Editing a minibinder against a MarR family regulator

The target is a MarR family transcriptional regulator from Pseudoalteromonas, possibly a single domain of the protein. The binder is an 84-residue minibinder with three helices.

Target sequence: MTLKKQIAELGGRSLSHESALFTIYNHPNETIDVLSKVLGLTHSGAVRLINTLEKEELVERRKSVKDARSVVLYVTDKGSQRVKRVLNSRETAPLKY

Starting binder: MSEEELAEEIAENERMLEGVKKFAEKLYGKEEAKKKAEKKVEKVKKALEEAFKGLSPKERLKAIIAFLGDLIFFFLHLISKKSQ

Structure prediction before any mutation:
Amino acid sequence: MTLKKQIAELGGRSLSHESALFTIYNHPNETIDVLSKVLGLTHSGAVRLINTLEKEELVERRKSVKDARSVVLYVTDKGSQRVKRVLNSRETAPLKY
Amino acid sequence: MSEEELAEEIAENERMLEGVKKFAEKLYGKEEAKKKAEKKVEKVKKALEEAFKGLSPKERLKAIIAFLGDLIFFFLHLISKKSQ
Repeated sequence: MTLKKQIAELGGRSLSHESALFTIYNHPNETIDVLSKVLGLTHSGAVRLINTLEKEELVERRKSVKDARSVVLYVTDKGSQRVKRVLNSRETAPLKY
Repeated sequence: MSEEELAEEIAENERMLEGVKKFAEKLYGKEEAKKKAEKKVEKVKKALEEAFKGLSPKERLKAIIAFLGDLIFFFLHLISKKSQ
């Protein structure tokens, strides 16, 4: 597969959705505020991103066990499968330099 | 996607790259984060320069997006390793 063809196949992917999902997968039980700091988003930007992921059933909000007033994030089974597919794609067929 | 839409996506992804890079620097220290990333950053810069020679203007924008993704995930992996 040529570099030109690889670029064409990758150009339509939602990088922000993949990045947020990966972050939540590796750092479960963290708040939206933590996610925003990791990704360099505004709080409102992170909320919109999480709302989209929640609508797609990839992420869910839960009450924190440590502080019931706090909301934390987890990936769903569907979200975990999505992350594993992304990781497999990037590890087995990386961009050829 | 139009060239305008691609440019907007590039700007968004450049901001995200800066965010994840700064977060990795916070975790490792600026010098150590730079040391861990220098080989990857150099490899990506060389690859992008090579790719530009054979690509149309629109394809160049897509290449930038693809390589930004590669860098963003590199830093996300560094962040996950330190947090564990």

The site includes the target's helical residues L15, S16, S19, F22, N26, K37 to L39 and R90, along with loop residues L95 and Y97. Every structure and binding outcome here comes from computation, not experiment. Each step edits the parent, meaning the best design so far, and edits always name binder residues.

Step 1. Imagine a binder that differs from the parent only by F67Y+I79Q. How would its affinity compare?

Result: Predicted affinity is far lower, and the parent stays. In helix 3, F67 rests against target L95 and Y97, while I79 grazes target H27 and V38. Both edits add polar groups, which may be costly to bury, but the variant has no reliable pose to show which matters.

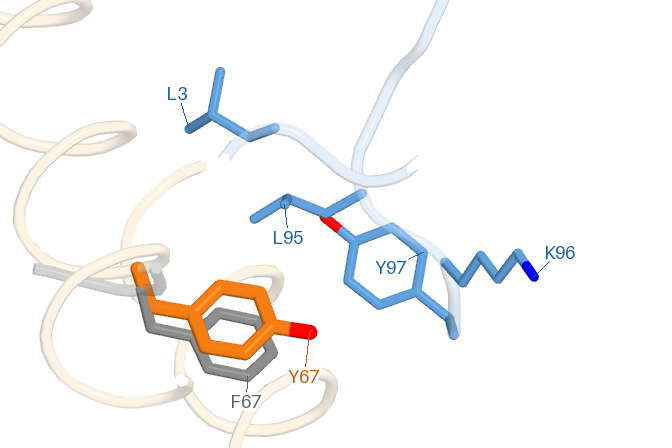
F67Y near target L95, K96 and Y97, with the old side chain gray, the new one orange and target residues blue. In every panel, a dashed line is a polar contact in that particular model; the description keeps to bonds found in a majority of the models.

Step 2. If K43E+L68F were adopted, would it be worth keeping?

Result: No, predicted binding declines. K43 in helix 2 lies against target Y97, whereas the shorter, negative glutamate finds no lasting partner. Position 68 only brushes target L15 with either side chain. Binder E59 also loses its salt bridge to target K4, and binder H77 leaves target F22.

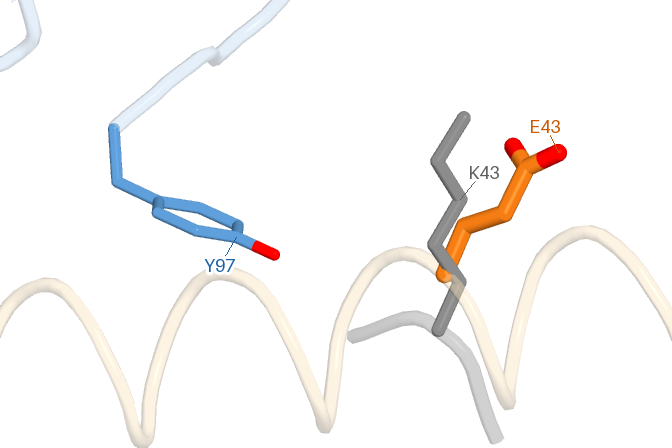
K43E beside target Y97.

Step 3. Does N13E+L76E favour or disfavour binding?

Result: It strongly disfavours predicted binding. N13 in helix 1 touches target L15, and L76 in helix 3 sits against target S19 and F22. No dependable pose emerges. A charge in place of leucine beside an aromatic ring is a plausible cause, though N13E may contribute.

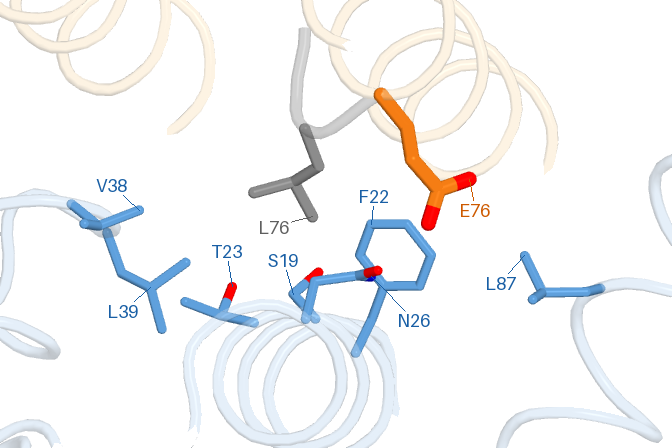
L76E, laid onto the parent's pose, near target S19, F22 and T23.

Step 4. How would affinity compare in a version carrying M16L+A66N?

Result: Predicted affinity is higher, and this becomes the parent. In helix 1, L16 keeps methionine's contacts with target S16 and L39 and adds L15, suggesting that a branched hydrophobic group suits this leucine-lined patch. In helix 3, position 66 trades contact with target L10 for a backbone hydrogen bond with target R90, and binder D70 gains a salt bridge to that arginine. Binder E59 and A63 lose their contacts with target K4 and I7. The two edits share the credit.

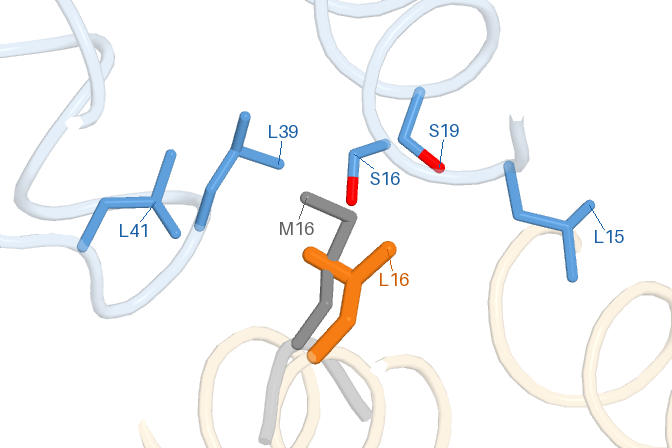
M16L among target L15, S16 and L39.

Step 5. Would I65F+L76Y be worth keeping for binding?

Result: No, predicted binding drops sharply. In helix 3, I65 barely reaches target L15, while L76 meets target S19 and F22. Both become bulky rings, and the model cannot settle on a pose. Crowding is a reasonable guess, at either position.

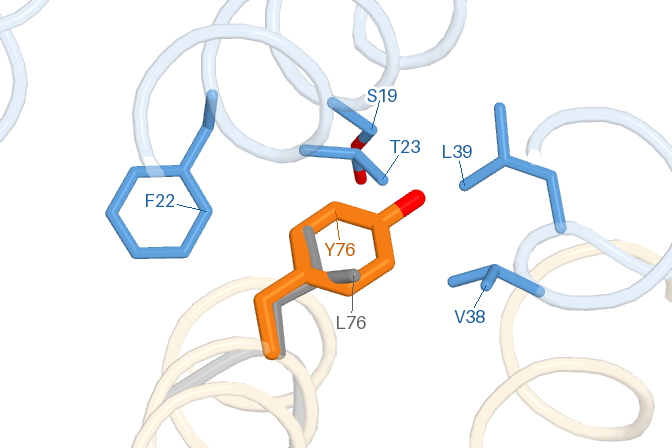
L76Y, laid onto the parent's pose, near target S19, F22 and V38.

Step 6. Does V44R+I65V help or hinder binding?

Result: It hinders predicted binding. V44 in helix 2 has no regular partner, and arginine reaches target L95 and Y97. Position 65 stays at the fringe of target L15, which binder F73 now contacts. These gains do not explain the decline.

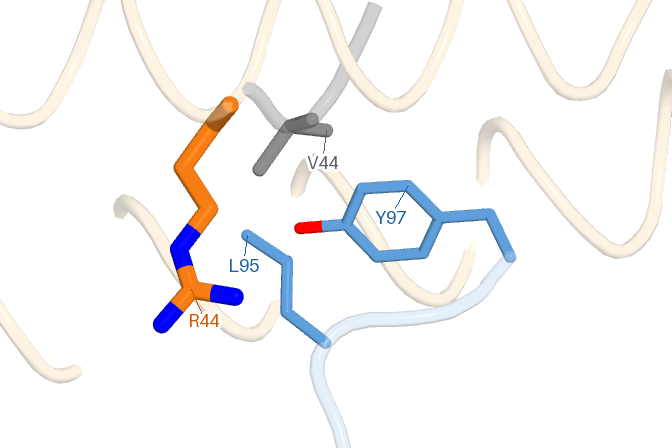
V44R beside target L95 and Y97.

Step 7. Imagine the parent with K40R+D70E+L76F+S80R. What happens to affinity?

Result: Predicted affinity is much lower, with no trustworthy pose. In the parent, K40 skims target L95, D70 pairs with target R90, L76 meets target S19 and F22, and S80 touches target N26. Every replacement is larger, so helix 3, which carries the last three, may no longer fit against the target.

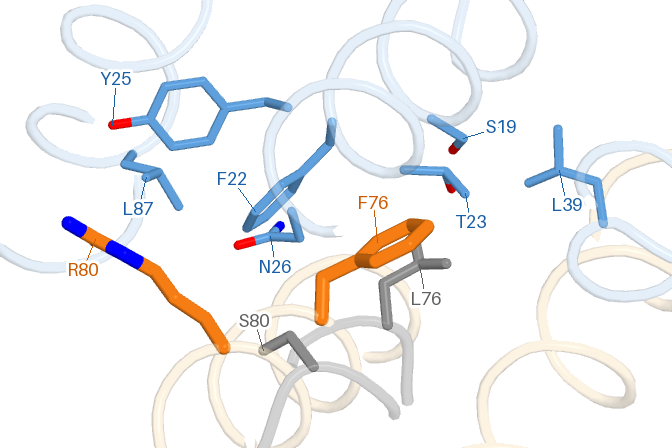
L76F+S80R near target S19, F22 and N26.

Step 8. If L16I+G19F+A47V+F74L were adopted, would binding benefit?

Result: No, predicted binding falls steeply, and no convincing pose remains. L16 had engaged target L15, S16 and L39, G19 lay just within reach of target V38 to G40, and A47 touched target Y97. F74 had no steady partner. A ring replacing glycine so near the target could obstruct it, but that edit is not isolated.

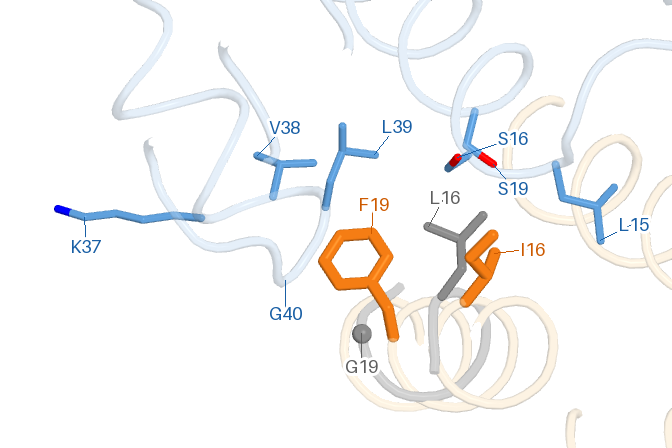
L16I+G19F near target L15, S16, V38 and L39.

Step 9. Is V20M+F23W+N66M+F74K favourable or unfavourable for binding?

Result: It is predicted to be very unfavourable, and the pose is unresolved. In helix 1, V20 rests on target L39 and F23 on target K37 and V38, and larger side chains may overfill these spots. The variant also replaces N66, which bonds with target R90, and puts a charge at 74, which might disturb the binder's own packing.

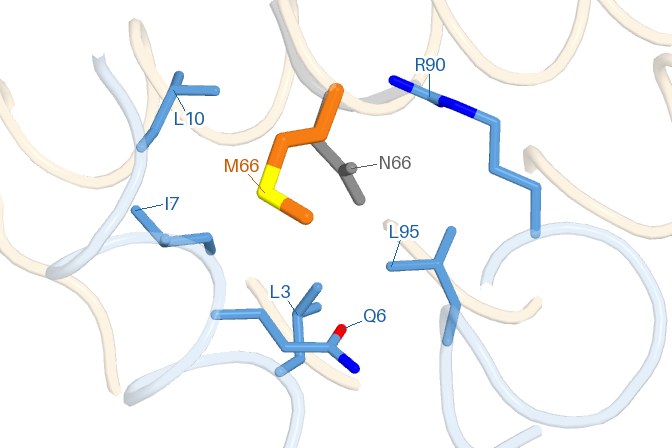
N66M near target L3, L10 and R90.

Step 10. How would a version with F23I+K46F compare in affinity?

Result: Its predicted affinity is far lower. K46 in helix 2 has no consistent target contact, while F23 covers target K37 and V38. A flat ring can lie along lysine's hydrocarbon stem in a way isoleucine may not match. Without a credible pose, however, K46F cannot be excused.

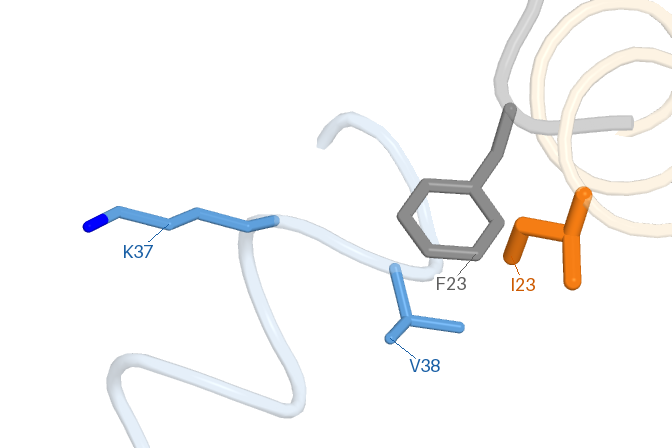
F23I beside target K37 and V38.

Step 11. Would G54S+N66D be worth adopting?

Result: Not especially; predicted binding barely changes, and the parent stays. Position 54, at the end of helix 2, is off the interface either way. D66 exchanges the backbone hydrogen bond with target R90 for packing and a hydrogen bond with target Y97. One polar interaction apparently offsets the other.

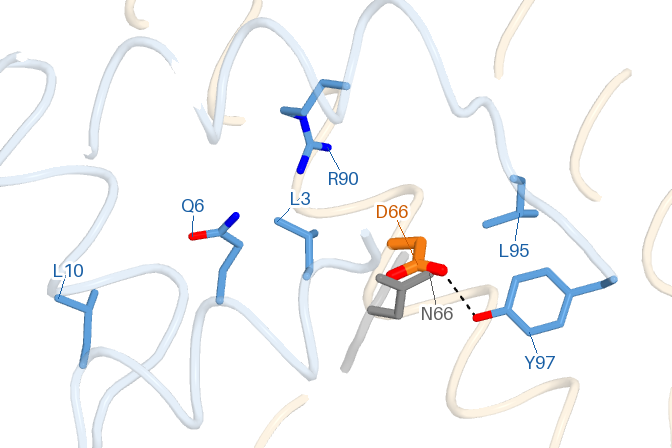
N66D near target R90, L95 and Y97.

Step 12. Does F23Y+N66D+F67Y+H77G favour or disfavour binding?

Result: It disfavours predicted binding. Y23 preserves the contacts with target K37 and V38. Y67, unlike this parent's F67, engages target L95, and it hydrogen-bonds to the backbone of target K96. D66, however, loses the link to target R90 without finding another, and position 77 still only grazes target F22. The lost bond may contribute, as may glycine's tendency to loosen a helix.

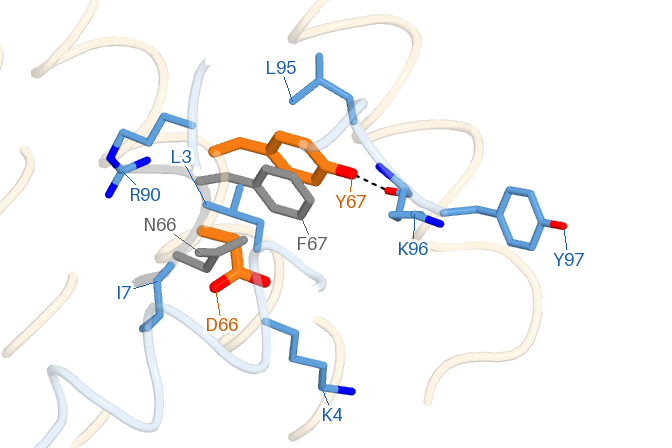
N66D+F67Y near target R90, L95, K96 and Y97.

Step 13. Imagine a version differing only by K43P+V44H+N66G+L76I. Where would its affinity lie?

Result: Predicted affinity is below the parent's. H44 gains packing with target L95 and Y97 and a hydrogen bond to the latter. I76 keeps target S19 and F22 and adds T23. But P43 nearly loses target L95, G66 gives up the R90 bond and only brushes target Y97, and binder L16 slips off target L15. Proline and glycine may also destabilise helices 2 and 3.

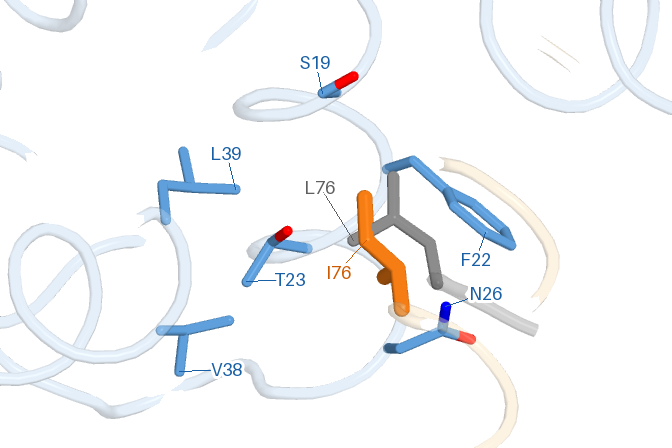
L76I near target S19, F22 and T23.

Step 14. If L16I+K62M+D70N+S80A were adopted, would it be worth keeping?

Result: No, predicted binding declines greatly. I16 retains target S16 but loses L15 and L39, and neutral N70 reduces the salt bridge with target R90 to a hydrogen bond. A80 still touches target N26, and M62 reaches target I7, where lysine had no partner. Binder E9 and I65 gain contacts with target L15, and binder N66 bonds to target Q6. The losses at 16 and 70 plausibly outweigh these additions.

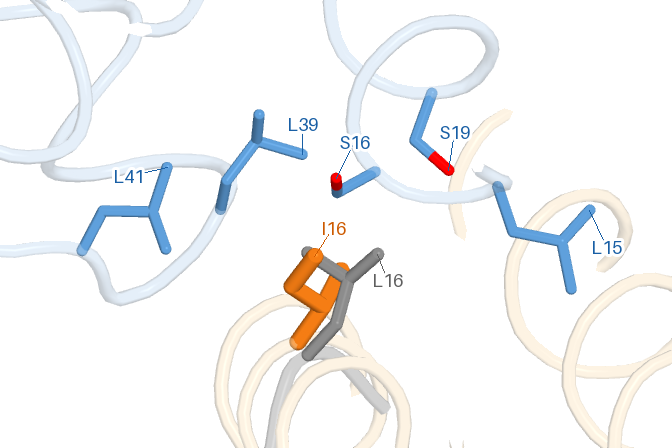
L16I near target L15, S16 and L39.

Step 15. Does F23Y+K43R+K62M+H77I help or hinder binding?

Result: It helps predicted binding, and this becomes the parent. Y23 keeps a ring against target K37 and V38, and R43 stays on target L95. In helix 3, M62 now lies against target K4, and I77 packs against target F22, which histidine had only skimmed. Binder V44 also gains target L95, and binder N66 gains target L3. Better hydrophobic contact, and one less positive charge near K4, could explain the gain, but no edit is tested alone.

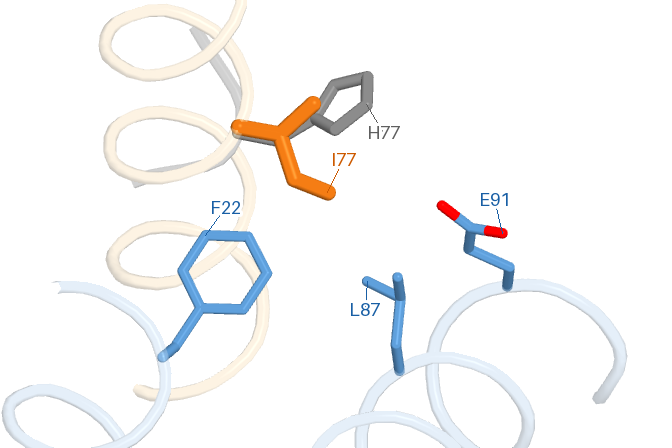
H77I near target F22, L87 and E91.

Step 16. How would affinity compare after K40R+S83T?

Result: Predicted affinity is lower. Position 40 has no steady contact before or after. S83, at the end of helix 3, packs with and hydrogen-bonds to target H27, while threonine only brushes target N26 and H27, perhaps because its extra methyl misplaces the hydroxyl. Binder A47 and A51 also lose target L95 and Y97 respectively, and binder M62 shifts from target K4 to I7.

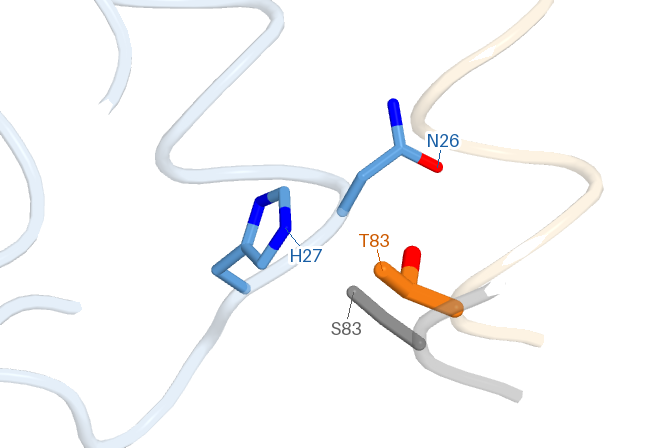
S83T beside target N26 and H27.

Step 17. Would V20T+K39E be worth keeping?

Result: No, predicted binding weakens. T20 still touches target L39, but swaps a methyl for a hydroxyl, probably a poorer match for leucine. Binder position 39, in helix 2, stays off the interface, though its charge reverses. Binder M62 moves from target K4 to I7, binder N66 regains the backbone bond with target R90, and binder F73 reaches target L87, so the contacts give no clear verdict.

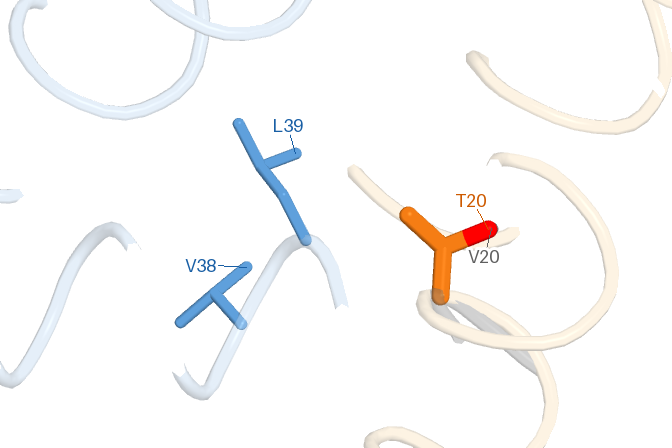
V20T beside target V38 and L39.

The best design overall comes from step 15 and carries M16L+F23Y+K43R+K62M+A66N+H77I. It is predicted to bind far better than the start, with a confidently modelled interface.

Final binder: MSEEELAEEIAENERLLEGVKKYAEKLYGKEEAKKKAEKKVERVKKALEEAFKGLSPKERLMAIINFLGDLIFFFLILISKKSQ

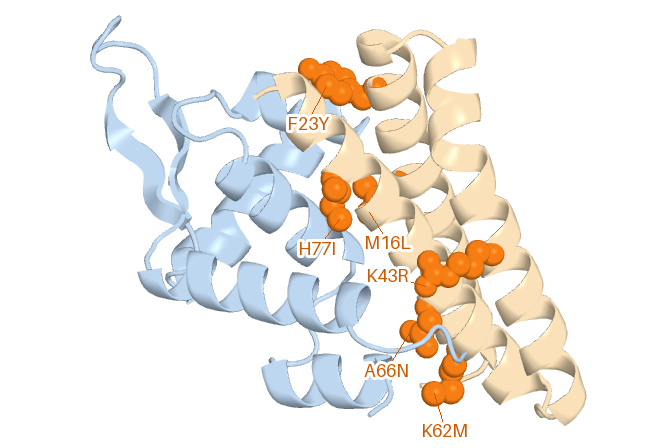
The final complex, with the target pale blue, the binder pale orange and side chains that differ from the start as orange spheres.

What does this target want from a binder? Since edits always come in groups, these preferences are inferences. On helix 1, the predictions favour leucine at 16 for target L15, S16 and L39, a small hydrophobic residue at 20 for target L39, and phenylalanine or tyrosine at 23 for target K37 and V38.

On helix 3, they favour hydrophobic residues around target F22: leucine at 76, isoleucine at 77 and the unedited F73, which also meets target E18, V86 and R90. Aspartate at 70 supplies the salt bridge to target R90, and serines at 80 and 83 meet target N26 and H27. Methionine at 62 and a small polar residue at 66 face the target's first helix. Target L95 and Y97 rest against a mostly nonpolar surface formed by binder V44, A47, L48, A51, A63 and F67, bordered by R43.

The predictions discourage charge or aromatic bulk at 76, isoleucine at 16, replacing D70, bulk at 19, and new prolines or glycines within helices. They also caution against chasing contacts, since several variants gain new ones and are still predicted to bind less well.